The starting design is a nanobody modelled with all three CDR loops against the strands of UPF0237 protein BWY41_01679. All structures and binding effects described here are computed, not measured.

Target sequence: MSINDIASSNFAEEQPAEQQDKVVITVVGKDRVGIIAAVTSLLAENQVNIEDITQKILNEYFTMILIGDLSHCAISLADLKKHLIQKGEEIGVQIFLQHTSVFQAMHRI

Starting nanobody: QLQLVESGGGLVQAGGSMRLSCAASRNIFHYEMGWHRQAPGKQRELVAKIIVNITDYADSVKGRFTISRDNTKNTVYLQMNSLKVEDTAVYYCAASLSATDPEYWGQGTQVTVSS

The predicted pose of the binder on its target:
């Protein structure tokens, strides 16, 4: 199943579970410090705030799961995804993302 | 909230094979999924875990058990081969997204290996 994005924005309401503009990003590759720097720099360049980051080493592979806030991101989710995929190809890792609002939109009613 | 339901447990003779399934109520692609087990009077222990396509196993099951996933069915499997009496336990499916410890657990399925 592909990582598909349906954007919804959090407009500073006190109910953040509805219309949150967040993304889950998973990075899988070799255990290298350069991977973290490359991904987080790209997010920072696009004003994506990292709210959670979890790193795991499984069987010599580096895995990283990030939850990012898109509220101030100036580019579209599609463009962000394109940039992240291109970065993954440059540094030899797989990068996957999914917009978290898809779950919330499906459960609205 | 993510719900996990295990199935496939039962009675099996030592040396036999069995496959457990864990059905998830929503997309689990980004989740770390795992199998844990708890024998009577013992603490729950990790058996296997998978994130995306990377797997890891407890030493006691390495080479005998295989964790896998089918993302189109939101299902995780545990294939258990060369079963031993010591593998007798309740097996639990577990999931974590951004935490190091499991956040969600299934109800468990009993596996009993007879000699």
């Amino acid at each position: 199943m592909s990582i598909n994005d349906i954007a919804s924005s959090n407009f500073a309401e006190e109910q953040p579970a509805e219309q949150q503009d967040k993304v889950v990003i998973t990075v899988v590759g070799k255990d290298r410090v350069g991977i973290i720097a490359a991904v987080t720099s790209l997010l920072a360049e696009n004003q994506v705030n990292i709210e959670d980051i979890t790193q795991k080493i499984l069987n010599e592979y580096f895995t990283m799961i990030l939850i990012g806030d898109l509220s101030h991101c100036a580019i579209s989710l599609a463009d962000l995804k394109k940039h992240l995929i291109q970065k993954g190809e440059e540094i030899g890792v797989q990068i996957f993302l999914q917009h978290t609002s898809v779950f919330q939109a499906m459960h609205r009613i | 909230q993510l719900q996990l339901v295990e199935s496939g447990g039962g009675l099996v003779q030592a040396g036999g094979s069995m496959r457990l399934s864990c059905a998830a109520s929503r997309n689990i692609f980004h989740y770390e999924m795992g199998w844990h087990r708890q024998a009577p009077g013992k603490q729950r222990e990790l058996v296997a875990k998978i994130i995306v396509n990377i797997t890891d196993y407890a030493d006691s099951v390495k080479g005998r058990f295989t964790i896998s996933r089918d993302n189109t069915k939101n299902t995780v499997y545990l294939q258990m081969n060369s079963l031993k009496v010591e593998d007798t336990a309740v097996y639990y499916c577990a999931a974590s997204l951004s935490a190091t410890d499991p956040e969600y657990w299934g109800q468990g399925t009993q596996v009993t290996v007879s000699s």

Numbering runs sequentially along each chain, without an antibody scheme. CDR1 sits around target F96, CDR2 covers target V28 and L58, and the CDR3 backbone hydrogen-bonds to target T54 and K56. Each mutant is made from the template, the best nanobody so far.

Q: What do E32Q in CDR1 and S98R in CDR3 do together?

A: Predicted affinity is lower, and the mutant cannot be placed reliably. Glutamine gives up the charge behind E32's salt bridge to target K56, while arginine may crowd the spot where S98 meets target D52 and I67. Either could be responsible.

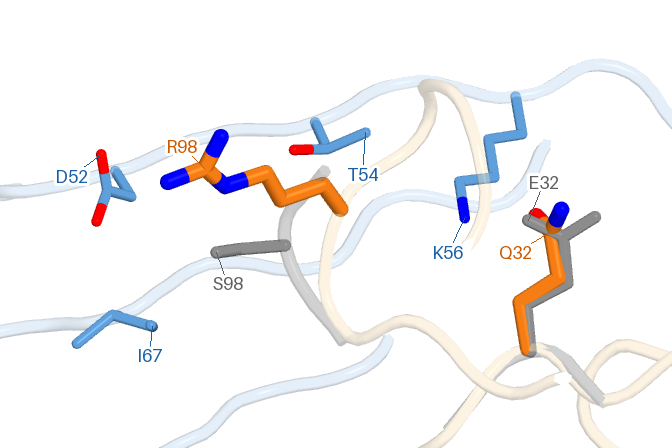
E32Q and S98R overlaid on the template's pose, with old side chains gray, new ones orange, and target D52, T54, K56 and I67 blue. Dashes in these pictures mark polar contacts in a single prediction; the text follows the consensus of the predictions, so the two can differ.

Q: How does T55N in CDR2 fare with L97I in CDR3?

A: The pair lowers predicted affinity and leaves the pose uncertain. Binder T55 only grazes target N59, whereas binder L97 rests on target V24. Isoleucine branches nearer the backbone and may fit less well, though neither mutation is tested alone.

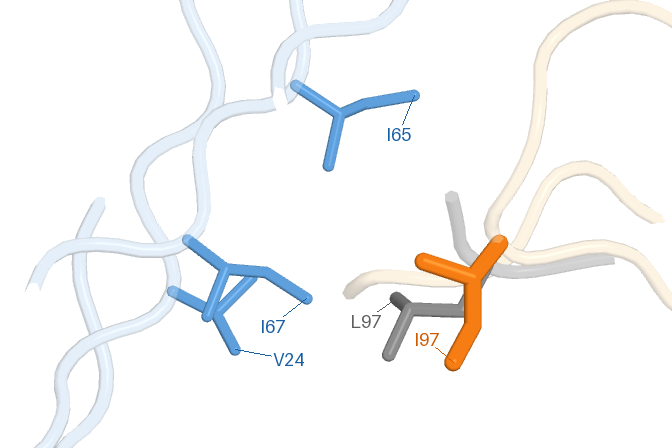
L97I overlaid on the template's pose, near target V24, I65 and I67.

Q: What follows from H30L in CDR1?

A: Predicted affinity falls, and no dependable pose emerges. H30 lies among target V24, F96, L97 and Q98 and hydrogen-bonds to target T26. Leucine's side chain cannot make that bond, suggesting that hydrophobic bulk is not enough here.

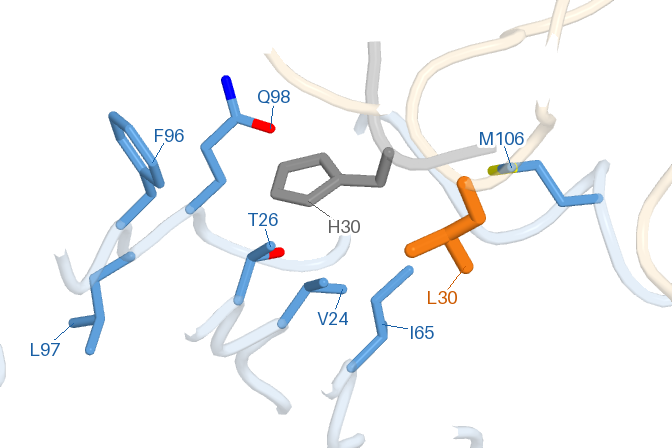
H30L among target V24, T26, F96, L97 and Q98.

Q: What about N27T with F29R, both in CDR1?

A: This mutant has lower predicted affinity and no clear placement. N27 merely brushes target Q98, but F29 lies against target F96. Trading that aromatic pairing for a charged side chain is the likelier cost.

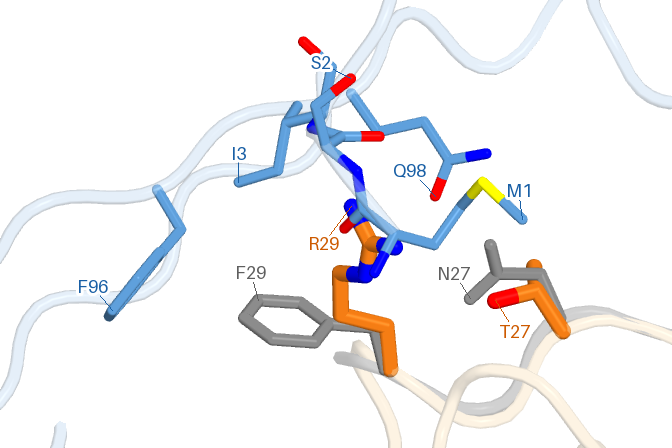
N27T and F29R overlaid on the template's pose, near target F96 and Q98.

Q: What happens with I51L in CDR2 and A99L in CDR3?

A: Predicted affinity is much higher, and this mutant becomes the template. Where A99 offered a backbone hydrogen bond to target K56, L99 nestles against target T54, Q55, K56, M64 and I65. Binder position 51 keeps target T63 but loses L58 and I65, while binder D56 and L97 gain target N59 and I65, respectively. Leucine filling space that alanine left open is a plausible explanation, although I51L may contribute.

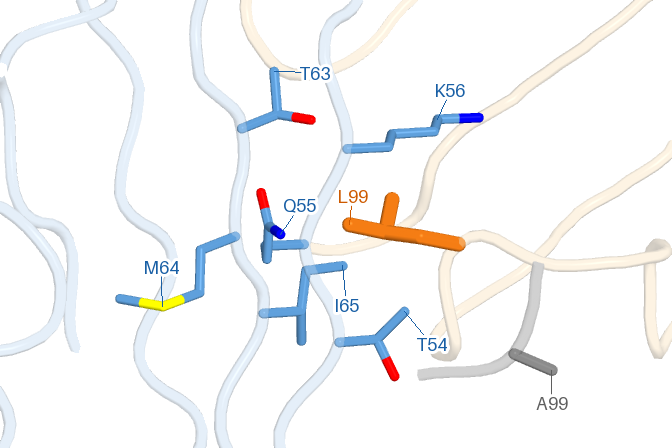
A99L beside target T54, Q55, K56, M64 and I65, with the old binder overlaid on the new pose.

Q: How does the template respond to H30N in CDR1 plus N53L in CDR2?

A: Predicted affinity drops sharply, with no trustworthy pose. Asparagine is polar but probably cannot reproduce both the packing of H30's ring and its bond to target T26. Binder N53 hardly reaches target Q94, yet replacing it could alter the loop's shape.

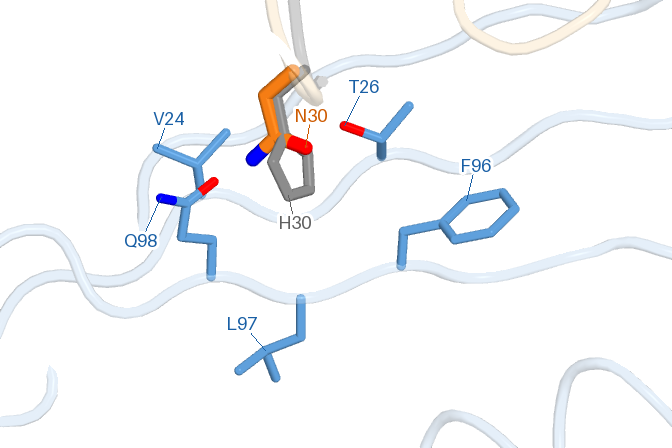
H30N among target V24, T26, F96, L97 and Q98.

Q: What do L97V and L99A do in CDR3?

A: They give much lower predicted affinity and an unresolved placement. Both shorten side chains that touch target I65, and alanine presumably vacates the space L99 fills beside target T54 and K56.

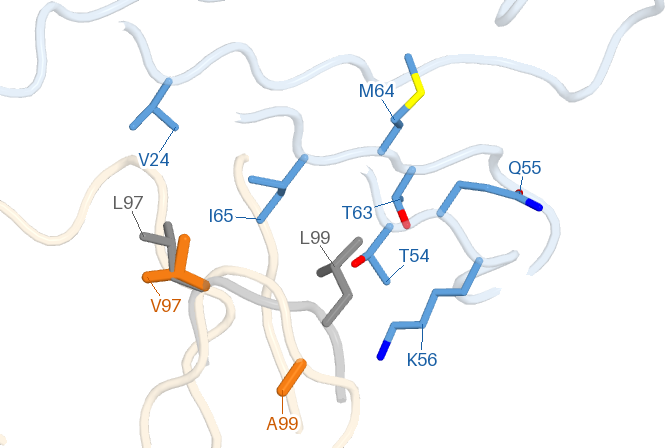
L97V and L99A overlaid on the template's pose, near target V24, T54, K56 and I65.

Q: What comes of Y31I in CDR1 with L99Y in CDR3?

A: Predicted affinity is far lower, and the pose is in doubt. Tyrosine may be too large or polar for L99's site by target M64 and I65. Binder Y31 has no steady target contact but could support its own loop.

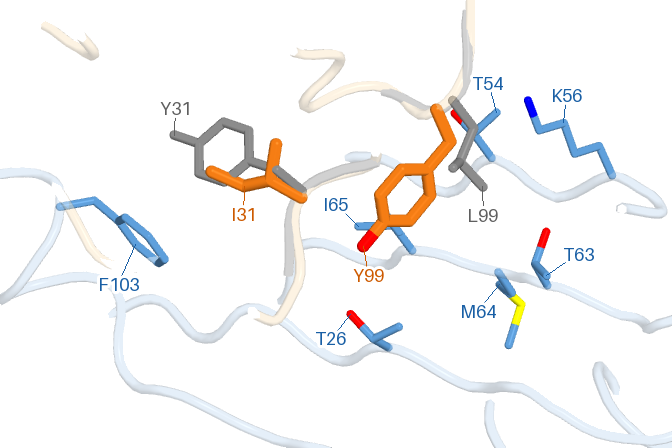
Y31I and L99Y overlaid on the template's pose, near target T54, K56, M64 and I65.

Q: Suppose F29Y in CDR1 accompanies L99V in CDR3?

A: A large fall in predicted affinity results, without a reliable pose. Tyrosine adds a hydroxyl to the ring that meets target F96, and valine has less reach than leucine. Their effects cannot be separated.

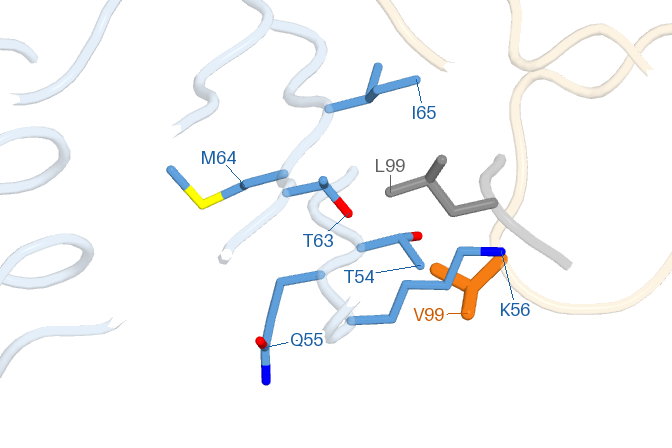
L99V overlaid on the template's pose, near target T54, K56, M64 and I65.

Q: Where do K49H in CDR2 and L97V in CDR3 lead?

A: They lead to much lower predicted affinity and an uncertain fit. K49 touches target L58, despite lying near the like-charged target K56. Histidine should ease that repulsion but may sacrifice the packing, just as valine may fall short of target I65.

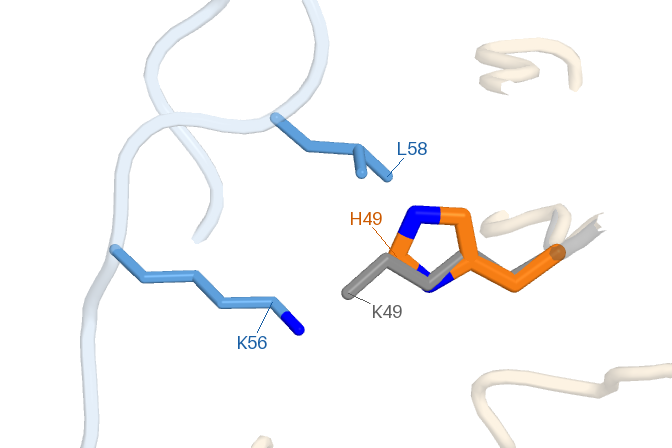
K49H overlaid on the template's pose, near target K56 and L58.

Q: How do F29W and Y31L in CDR1 compare with the template?

A: Predicted affinity is far lower, and no convincing arrangement appears. Tryptophan may be too bulky where F29 meets target F96, or losing Y31 may unsettle the loop.

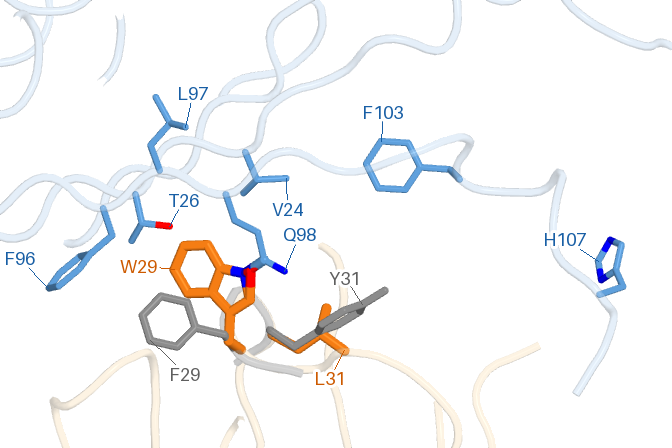
F29W and Y31L near target V24, T26, F96 and F103.

Q: What does L99F in CDR3 do alone?

A: It lowers predicted affinity. Phenylalanine retains leucine's partners and adds target T63, so the contacts do not explain the loss. Perhaps a flat, rigid ring suits the site less well.

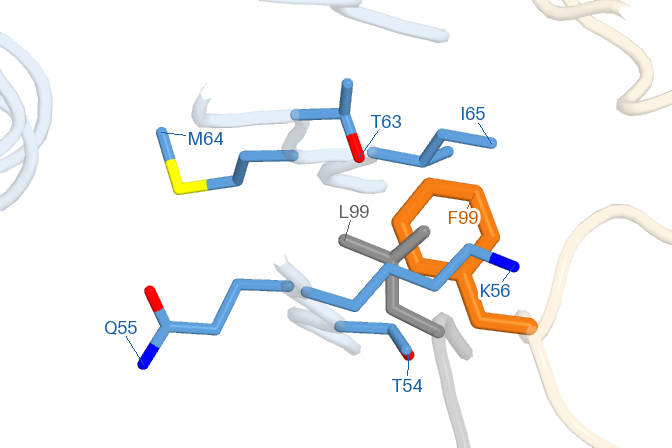
L99F beside target T54, K56, T63, M64 and I65.

Q: What does S98L in CDR3 do alone?

A: It raises predicted affinity and is carried forward. The backbone hydrogen bond to target T54 persists, and leucine adds contacts with target D52 and I67 that serine lacks in the template. Covering the hydrophobic I67 probably outweighs binder L97's lost contact with target I65.

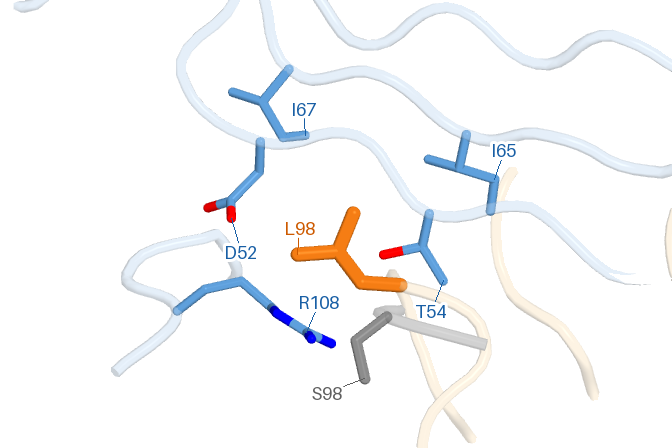
S98L beside target D52, T54, I65 and I67.

Q: What is the effect of N53A in CDR2 with L98A in CDR3?

A: Predicted affinity is much lower. A98 keeps the backbone bond to target T54 but no longer reaches D52 or I67, and A53 loses a faint touch on target Q94. Binder L51 and V52 also part from target V28, and binder D56 from target L58, so the cost may be spread across both loops.

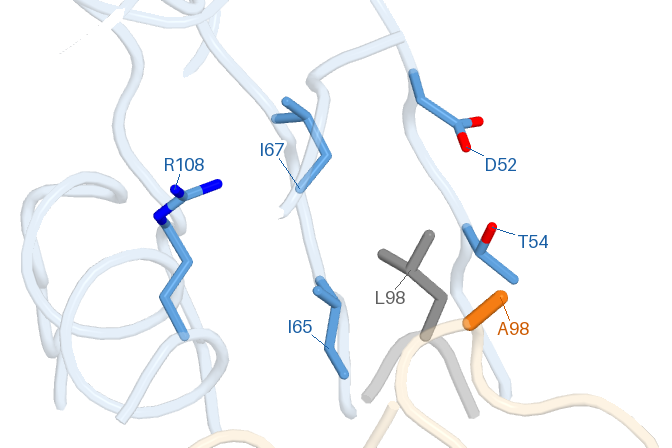
L98A beside target D52, T54, I65 and I67.

Q: How does R26Y in CDR1 fare with K49R in CDR2?

A: Predicted affinity is higher, making this the template. R26 only skimmed target Q104, whereas Y26 lies against M106 and H107 on a target helix and hydrogen-bonds to H107. Binder N27 gains a hydrogen bond to target Q98. R49, like lysine, touches target L58 and stays near the positive K56. The new contacts point to tyrosine, but no mutant isolates it.

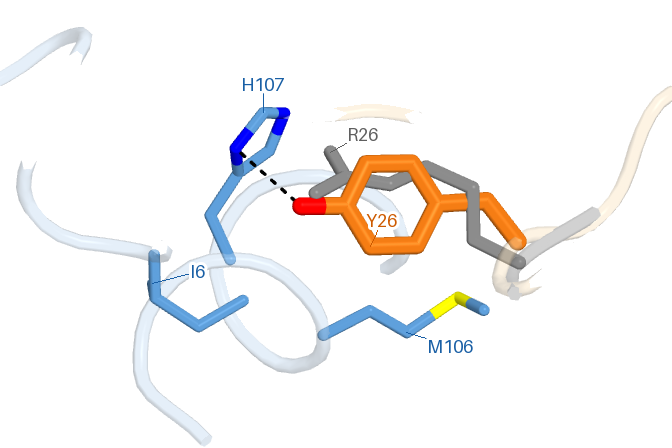
R26Y near target I6, M106 and H107, with the old binder overlaid on the new pose.

Q: What happens with L51Y in CDR2 and L99S in CDR3?

A: Predicted affinity falls steeply, and the nanobody shifts. Serine makes only glancing contact with target T54 and K56, giving up leucine's broad packing. Y51 keeps target T63 but trades V28 for T26 and L58. Binder H30 replaces N27 in bonding to target Q98, and binder L97 reaches target I65 and F103, evidently without making up the loss.

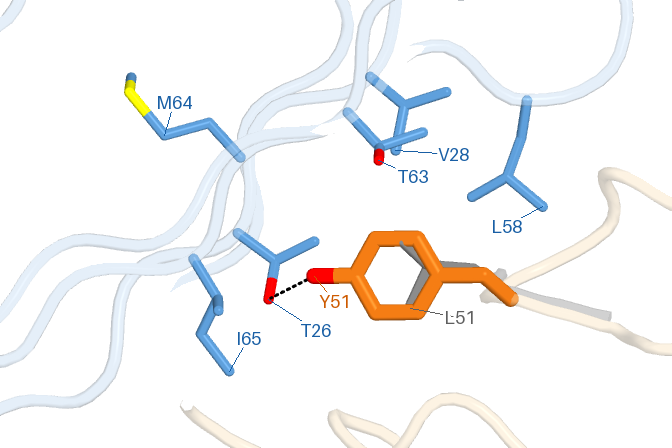
L51Y among target T26, V28, L58 and T63.

Q: What follows from V52Y in CDR2?

A: Predicted affinity is much lower, and the mutant has no well-defined placement. Valine fits against target V28 and F96, where there is probably too little room for tyrosine.

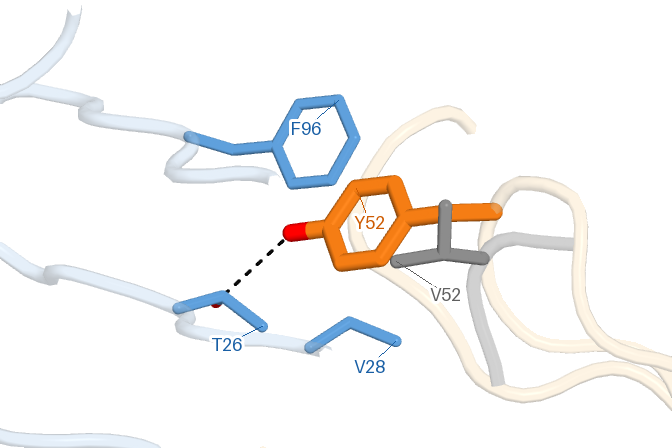
V52Y beside target T26, V28 and F96.

The best design overall carries R26Y, K49R, I51L, S98L and A99L, and its predicted affinity is much higher than the starting nanobody's.

Its sequence: QLQLVESGGGLVQAGGSMRLSCAASYNIFHYEMGWHRQAPGKQRELVARILVNITDYADSVKGRFTISRDNTKNTVYLQMNSLKVEDTAVYYCAASLLLTDPEYWGQGTQVTVSS

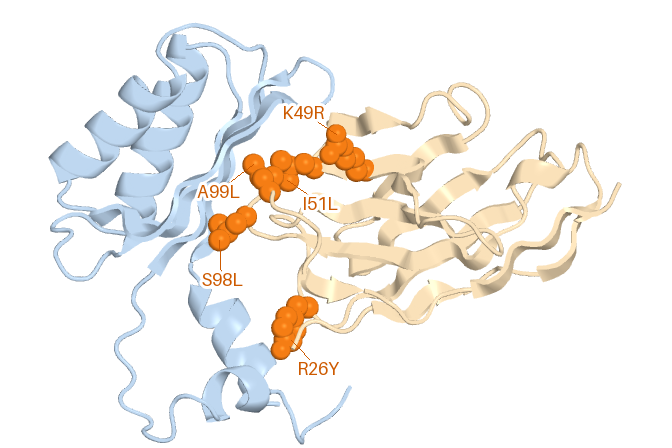
The final complex, with the target pale blue, the binder pale orange and the side chains changed from the start as orange spheres.

The predictions favor a binder that covers this target's strands with closely fitting hydrophobic side chains. In CDR3, that means leucine at 98, against target D52 and I67 with its backbone bonded to T54, and leucine at 99, spanning target T54 to K56 and T63 to I65. In CDR2, aliphatic L51, V52 and I54 gather around target V28. In CDR1, they favor F29 against target F96 and H30 bonded to target T26. The best model also has E32 paired with target K56, N27 bonded to target Q98, and Y26 reaching the target helix at M106 and H107.

Single mutations argue against leucine at binder position 30, tyrosine at 52 and phenylalanine at 99. Paired mutations suggest, less firmly, avoiding small side chains at 98 and 99, neutralizing E32, or replacing binder F29, Y31 or L97.